# Fitting a minibinder to the helix and strand of a DUF2188 domain

On the DUF2188 domain-containing protein from Luteimonas, a helix lies beside an exposed strand edge, with a hydrophobic patch between them and a proline-rich, acidic loop beyond. This is the surface our 84-residue minibinder covers.

Target sequence: MSNPTTHIEVQPEHDGGWSVARNRIIDGYFNSLQAANDYASACAQRAKRAGLDVRLLIWPDEPPSDAAA

Starting binder: PSPAEREREDRRFLRHARRELDRSPDPRRAVERIVAALERSNSLRLALNAVRLLARRGLDEGVERVRRFARRAFGIEIEVPRRQ

Backbone model:
Amino acid sequence: MSNPTTHIEVQPEHDGGWSVARNRIIDGYFNSLQAANDYASACAQRAKRAGLDVRLLIWPDEPPSDAAA
Amino acid sequence: PSPAEREREDRRFLRHARRELDRSPDPRRAVERIVAALERSNSLRLALNAVRLLARRGLDEGVERVRRFARRAFGIEIEVPRRQ
Repeated sequence: MSNPTTHIEVQPEHDGGWSVARNRIIDGYFNSLQAANDYASACAQRAKRAGLDVRLLIWPDEPPSDAAA
Repeated sequence: PSPAEREREDRRFLRHARRELDRSPDPRRAVERIVAALERSNSLRLALNAVRLLARRGLDEGVERVRRFARRAFGIEIEVPRRQ
């Protein structure tokens, strides 16, 4: 058993928006990737300051509807 | 800084990074300059922009350097899923 890790993922939505999930629970919805990245980076840094291990999942390209769905 | 100012900074950073990659005959030197700029900014948000750009260009060593920076500067593991 490893220590608990906080997973933060920036997820594309079918309507062209972006959601940020924390431990598989959606924590916010944003109209742009920049806003989602801004929120996710703040969340990650807050969790790290709280002493948690953090993994941040970032898709390298566009949110592919076929790959994600 | 405001959300609009952060977005403007992100656009400026990405424009500069793309220019470095396009103008350089050796992408390794462009990556070094991009990573150096990232280190000076000390911004996790810009690291997310950089890793996405480098991954799209297939510059795996550059991606690893940005991931290493994020671990050293923020203690955060960035993961970049691949569609291959």

The binder's third helix rests against target Asn37, Ser41, Leu56 and Ile58, while its short strand pairs with the target's. Its first helix meets target Gln34 and Asp38.

Every structure here is computed rather than measured, as is every verdict on whether binding rises, falls or holds. Each candidate is built from and compared with the template, the best design so far.

## 1. What do F74V and E77Q do together?

They bring a large predicted loss. Binder Phe74 lies against target Gln45, whereas valine only grazes target Lys48. Binder Gln77 keeps the strand pairing, so lost aromatic packing is a plausible cause, though neither mutation is tested alone.

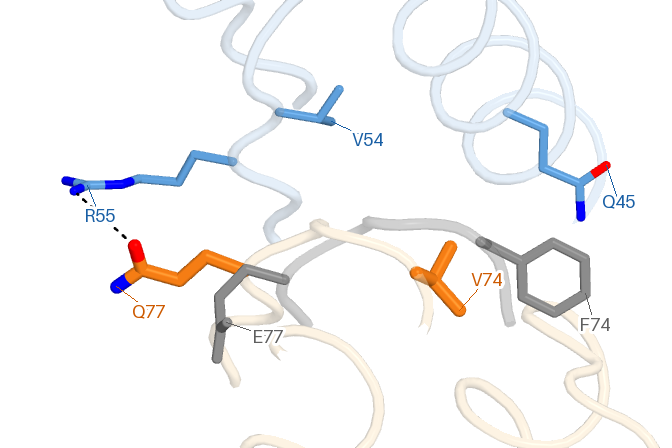
F74V and E77Q near target Gln45, Val54 and Arg55, with old side chains gray, new ones orange and target residues blue. Only one of the repeated predictions is pictured each time, with dashes for its possible hydrogen bonds; the text counts only contacts that most of the models share.

## 2. How does R52T fare?

It is predicted to be neutral, so the template stays. On the binder's third helix, Arg52 touches target Leu33 and Ile58 and hydrogen-bonds to the Trp59 backbone. Threonine touches target Leu33 and Pro60, apparently a fair exchange.

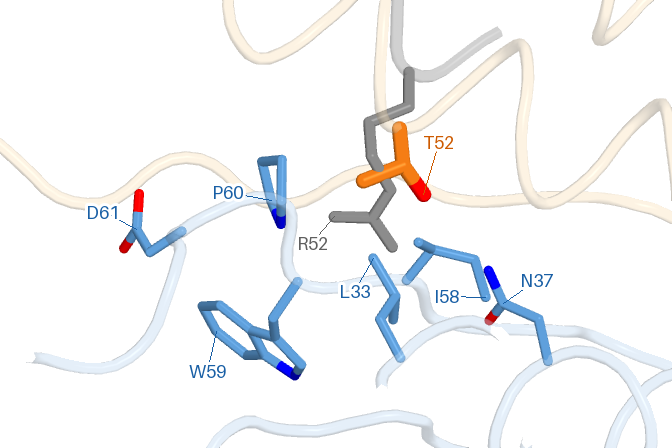
R52T beside target Leu33, Ile58, Trp59 and Pro60.

## 3. What happens with L48Q?

Predicted affinity decreases. Like leucine, binder Gln48 contacts target Asn37, Leu56 and Ile58, and it adds a hydrogen bond to the Asn37 backbone. That bond probably fails to repay the cost of burying a polar amide beside hydrophobic residues.

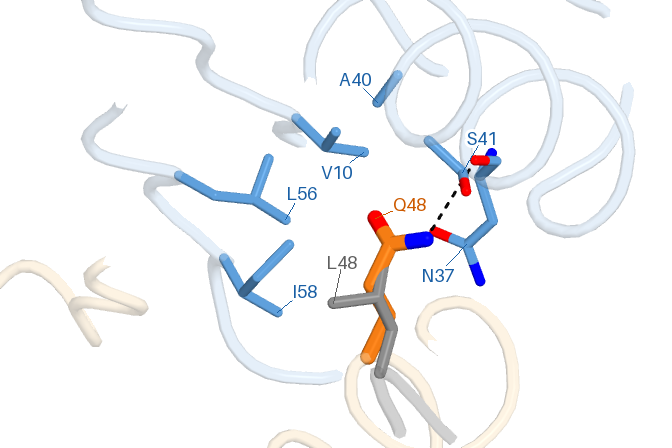
L48Q among target Asn37, Leu56 and Ile58.

## 4. What about L48H with V80M?

This candidate underperforms badly in silico. Binder Leu48 covers the hydrophobic patch and Val80 touches target Pro60, but the mutant cannot be placed reliably on the target, leaving no new contacts to interpret.

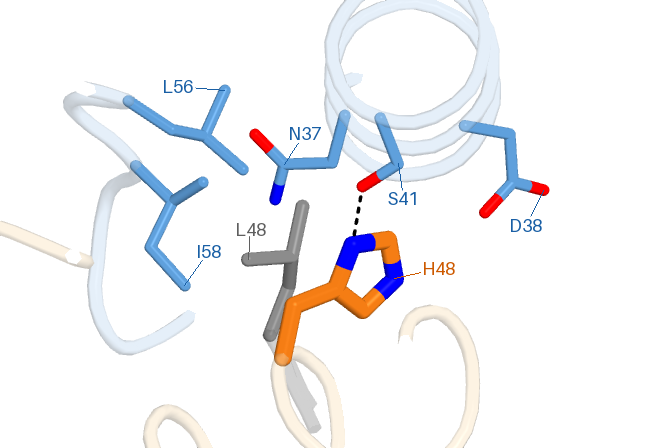
L48H near target Asn37, Ser41, Leu56 and Ile58.

## 5. What comes of L48M with E79D?

The pair is predicted to be beneficial, and both mutations enter the template. Binder Met48 keeps leucine's partners and adds target Ser41, while Asp79 preserves the strand pairing and the salt bridge to target Arg55. Binder Leu44 and Ile78 also gain contact with target Leu56. Flexible methionine may fit the patch more closely, though its effect is not isolated.

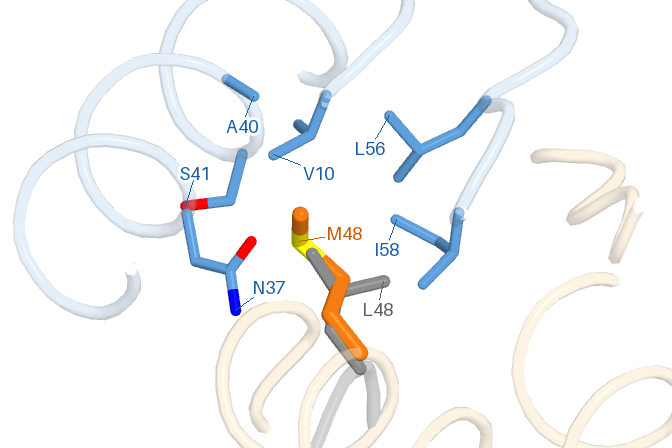
L48M among target Asn37, Ser41, Leu56 and Ile58.

## 6. How do L14Q and M48S perform?

Predicted affinity decreases sharply. Of methionine's target partners, serine keeps only Ile58, probably leaving the patch underfilled. Binder residue 14 loses a faint contact with target Gln34 and may share the blame.

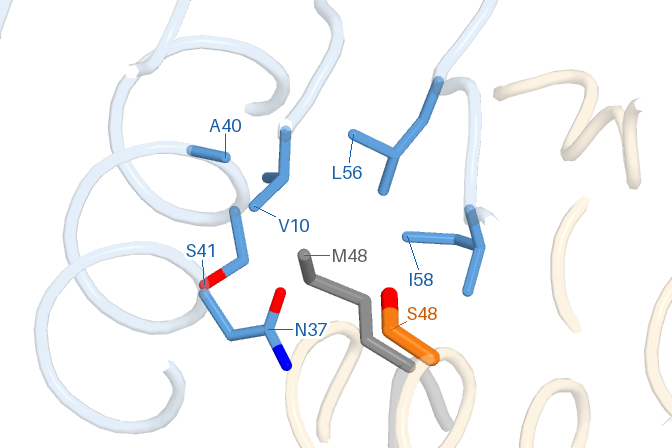
M48S facing target Asn37, Ser41, Leu56 and Ile58.

## 7. What do A73Q and D79E bring?

They are predicted to be neutral and are not kept. Binder residue 73 has no lasting target contact in either form. Glu79, like aspartate, pairs with the target strand and forms a salt bridge to its Arg55.

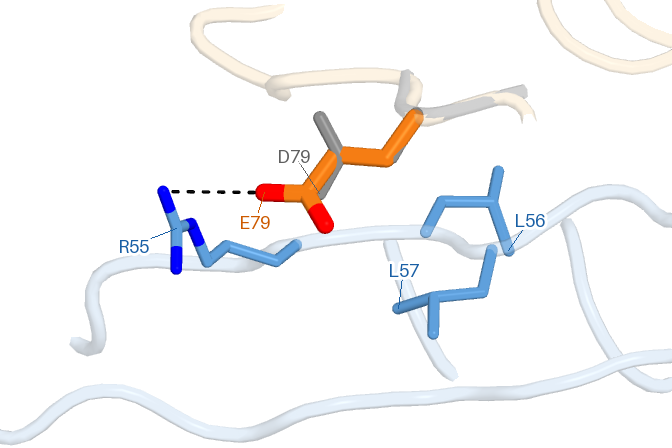
D79E alongside target Arg55, Leu56 and Leu57.

## 8. What does R56L do?

Predicted affinity is about unchanged, and the template stays. Binder residue 56 gives up its hydrogen bond to the backbone of target Pro60 but still leans on that proline, suggesting the bond is dispensable.

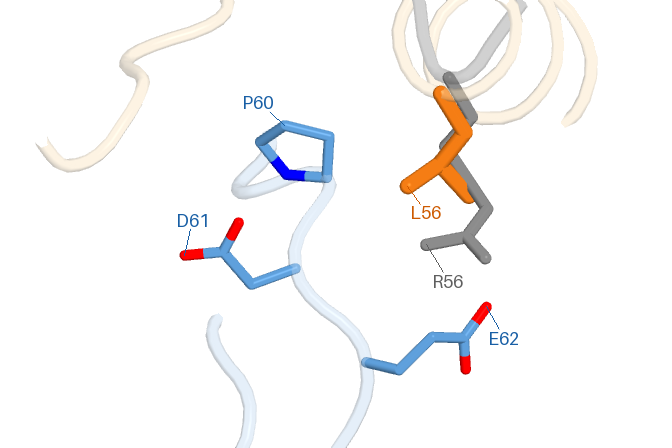
R56L near target Pro60, Asp61 and Glu62.

## 9. What does R56A do?

It is predicted to be strongly deleterious. Alanine touches target Asp61 instead of Pro60, and the binder's first helix loses contacts with target Gln34 and Asp38. Since leucine is tolerated, size seems to matter more here than charge.

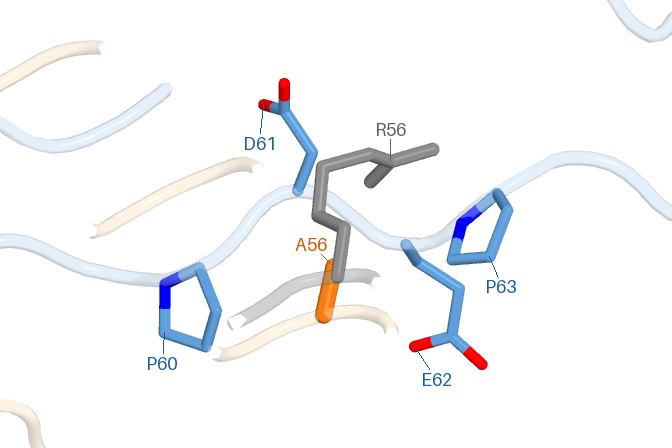
R56A near target Pro60, Asp61 and Pro63.

## 10. How do A37G and M48L fare?

They are predicted to bind far worse. Leucine keeps methionine's target partners, and binder residue 37 has no stable ones, so direct contacts explain little. Glycine may destabilize the binder's second helix, and binder Ile78 shifts from target Leu56 to Ile58, hinting at altered packing.

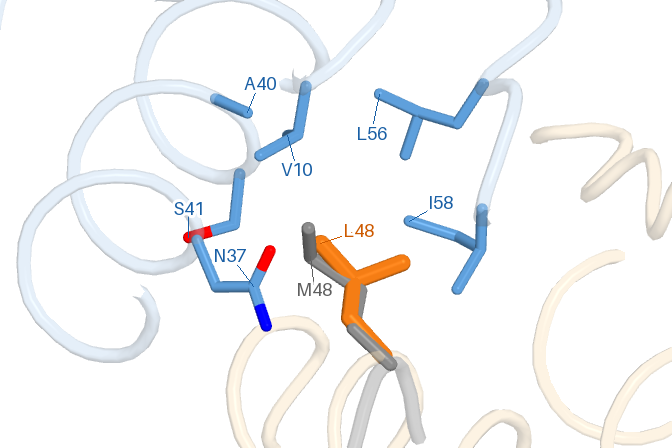
M48L among target Asn37, Ser41, Leu56 and Ile58.

## 11. What about D79E with V80I?

The pair is neutral in silico and is set aside. Both mutations are conservative: binder Glu79 retains the salt bridge to target Arg55, and binder Ile80 sits against target Pro60 as valine does.

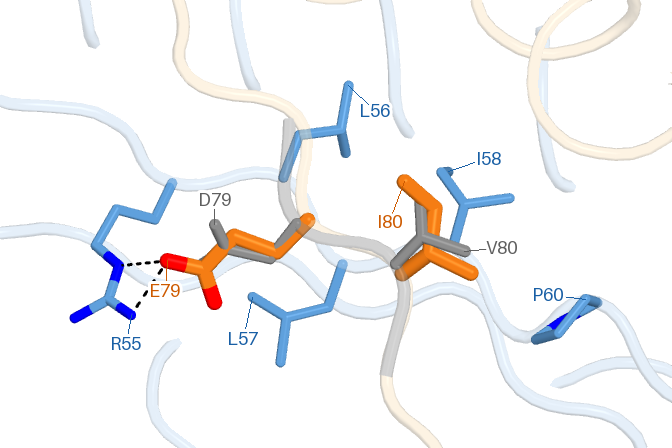
D79E and V80I along target Arg55, Ile58 and Pro60.

## 12. What happens with L44R?

The predicted loss is large. Binder Leu44 nestles against target Ser41, Gln45 and Leu56, and with arginine no trustworthy bound arrangement emerges. A long, charged side chain probably suits this snug site poorly.

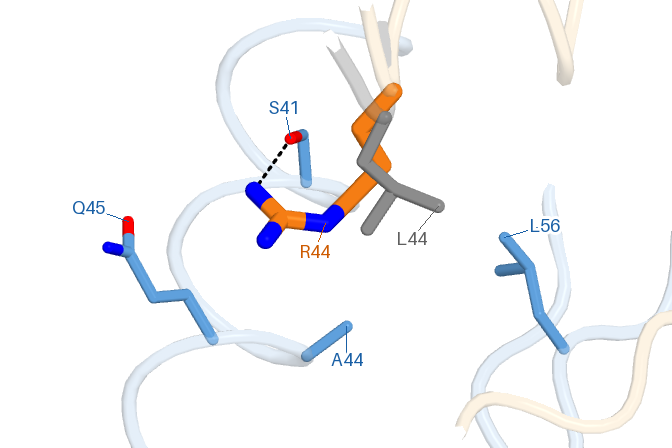
L44R beside target Ser41, Ala44, Gln45 and Leu56.

## 13. How do R56W and G75M perform?

Predicted affinity holds steady, and neither is kept. Tryptophan trades target Pro60 for Asp61, Glu62 and Pro63. Binder Met75 retains glycine's backbone hydrogen bond to target Lys48 and adds packing there, a reminder that extra contact need not mean a predicted gain.

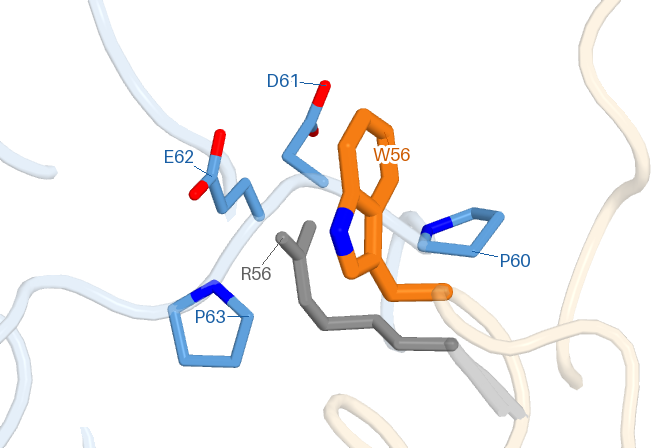
R56W near target Pro60, Asp61, Glu62 and Pro63.

## 14. What comes of D10E?

It is predicted to be deleterious. Either acid on the binder's first helix touches target Gln34, although binder Arg6 stops packing against target Asp38. So small a change does not clearly explain the result.

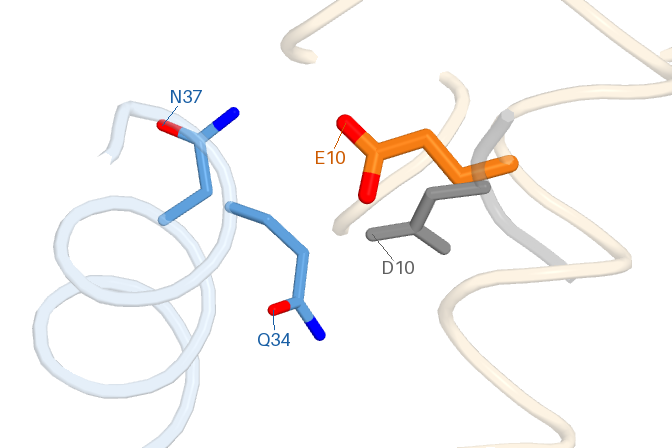
D10E beside target Gln34 and Asn37.

## 15. How does R11M fare?

It is predicted to be neutral, leaving the template as it is. Methionine settles against target Gln34, which binder Arg11 only brushes, but hydrophobic contact with this polar residue seems to offer little.

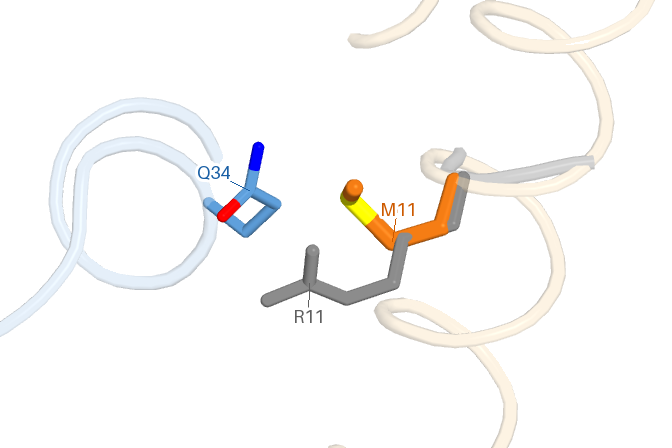
R11M next to target Gln34.

## 16. What do R45V and R83K bring?

The candidate underperforms in silico. Binder Arg45 rests on target Asn37 and Asp38, which valine scarcely reaches, and binder residue 83 loses a glancing contact with target Asp61. Removing a long, positive side chain beside Asp38 is the likelier cause, though unproven.

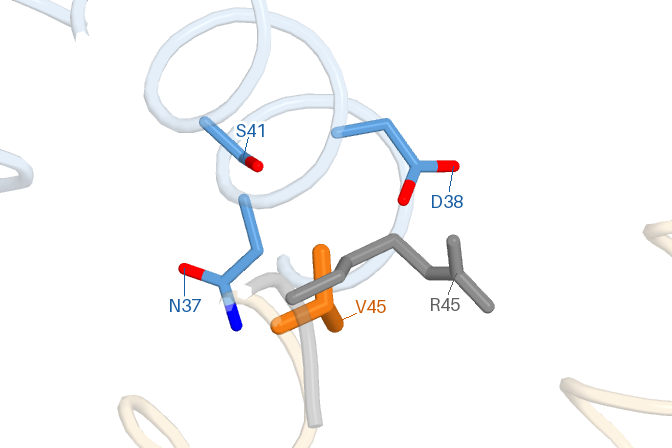
R45V facing target Asn37, Asp38 and Ser41.

## 17. What about R11T with M48Q?

Predicted affinity decreases steeply. Binder residue 11 still only skims target Gln34. Binder Gln48 hydrogen-bonds to target Asn37 but loses Ser41, and binder Ile76 parts from target Leu56. The result echoes L48Q, although R11T may contribute.

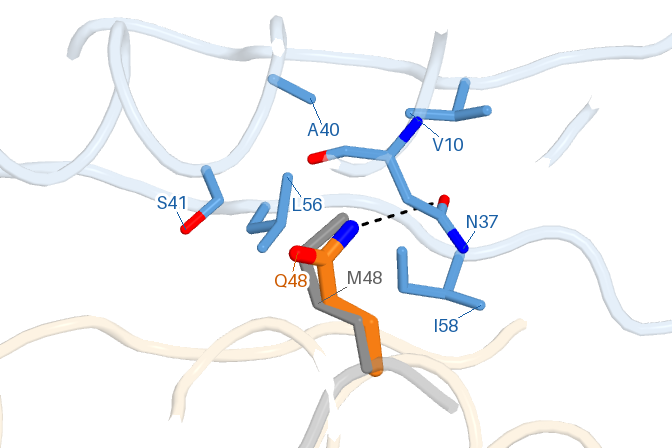
M48Q among target Asn37, Ser41, Leu56 and Ile58.

## 18. What does P1S do?

It gives a predicted gain and joins the template. Neither proline nor serine at the binder's N-terminus makes lasting contact with the target, so the interface offers no explanation.

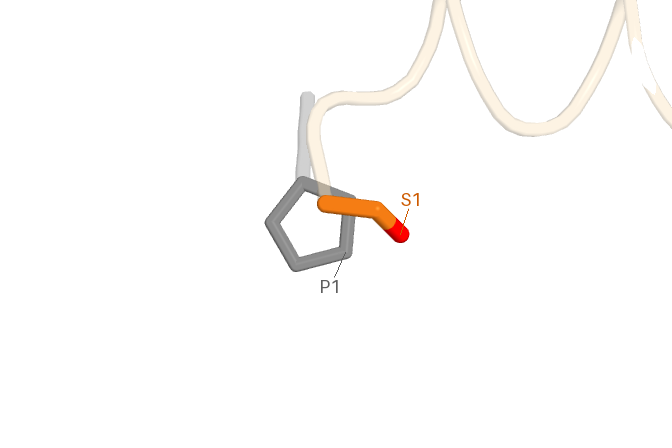
P1S, with no target residue close enough to draw.

## 19. How do R52T and D79E perform?

The pair outperforms the template in silico, and both are kept. Binder Thr52 retains target Leu33 but gives up Ile58 and a salt bridge to Asp61. Binder Glu79 maintains the strand pairing and its bridge to target Arg55.

Elsewhere, binder Arg45 gains a salt bridge to target Asp38, and binder Glu7 and Arg11 engage target Ser32 and Gln34. The binder may be sitting better against the target helix. Both mutations appear earlier in neutral candidates, so the benefit seems to depend on context.

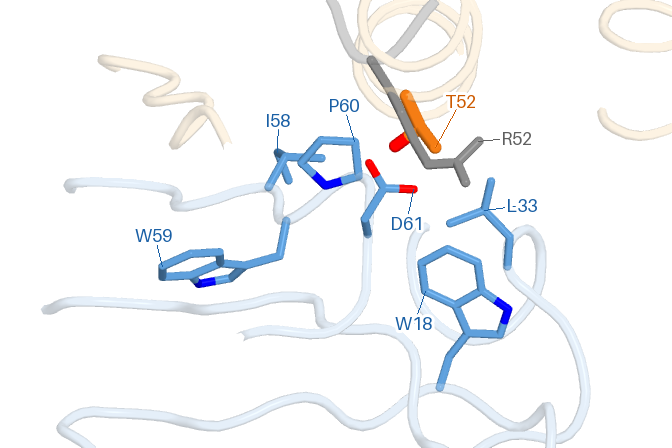
R52T near target Leu33, Ile58 and Asp61.

## What this target wants from a binder

The best design carries P1S, L48M and R52T, with position 79 back at glutamate, and is predicted to bind far better than the start.

Final binder: SSPAEREREDRRFLRHARRELDRSPDPRRAVERIVAALERSNSLRLAMNAVTLLARRGLDEGVERVRRFARRAFGIEIEVPRRQ

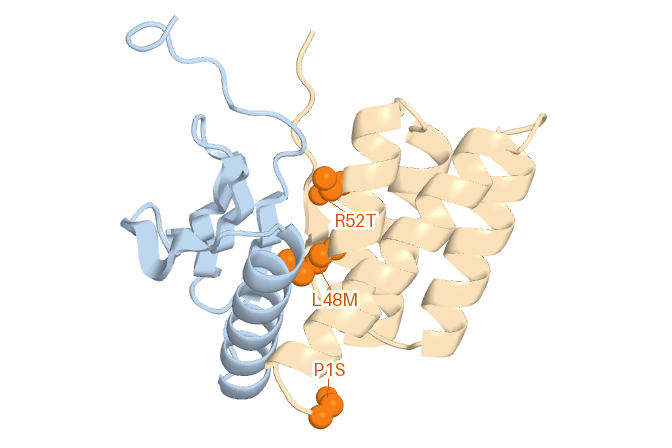
The final complex, with the target pale blue, the binder pale orange and side chains that differ from the start as orange spheres.

The predictions favor a hydrophobic center over target Leu56 and Ile58, built from binder Leu44 and Met48 and flanked by Val51, Ile76 and Ile78. Beside it, binder residues 77 and 79 pair with the target strand through their backbones, and either acid at 79 reaches target Arg55.

Around that center, they favor binder Arg45 opposite target Asp38, aspartate over glutamate at binder position 10, and a sizable side chain at binder position 56, where arginine, leucine and tryptophan all appear workable. Threonine suffices at binder position 52.

The binder changes to avoid, by these predictions, are small or polar residues at 48, arginine at 44 and alanine at 56. Shrinking Phe74 or Arg45 and putting glycine at 37 also look risky, though that evidence comes only from paired mutations.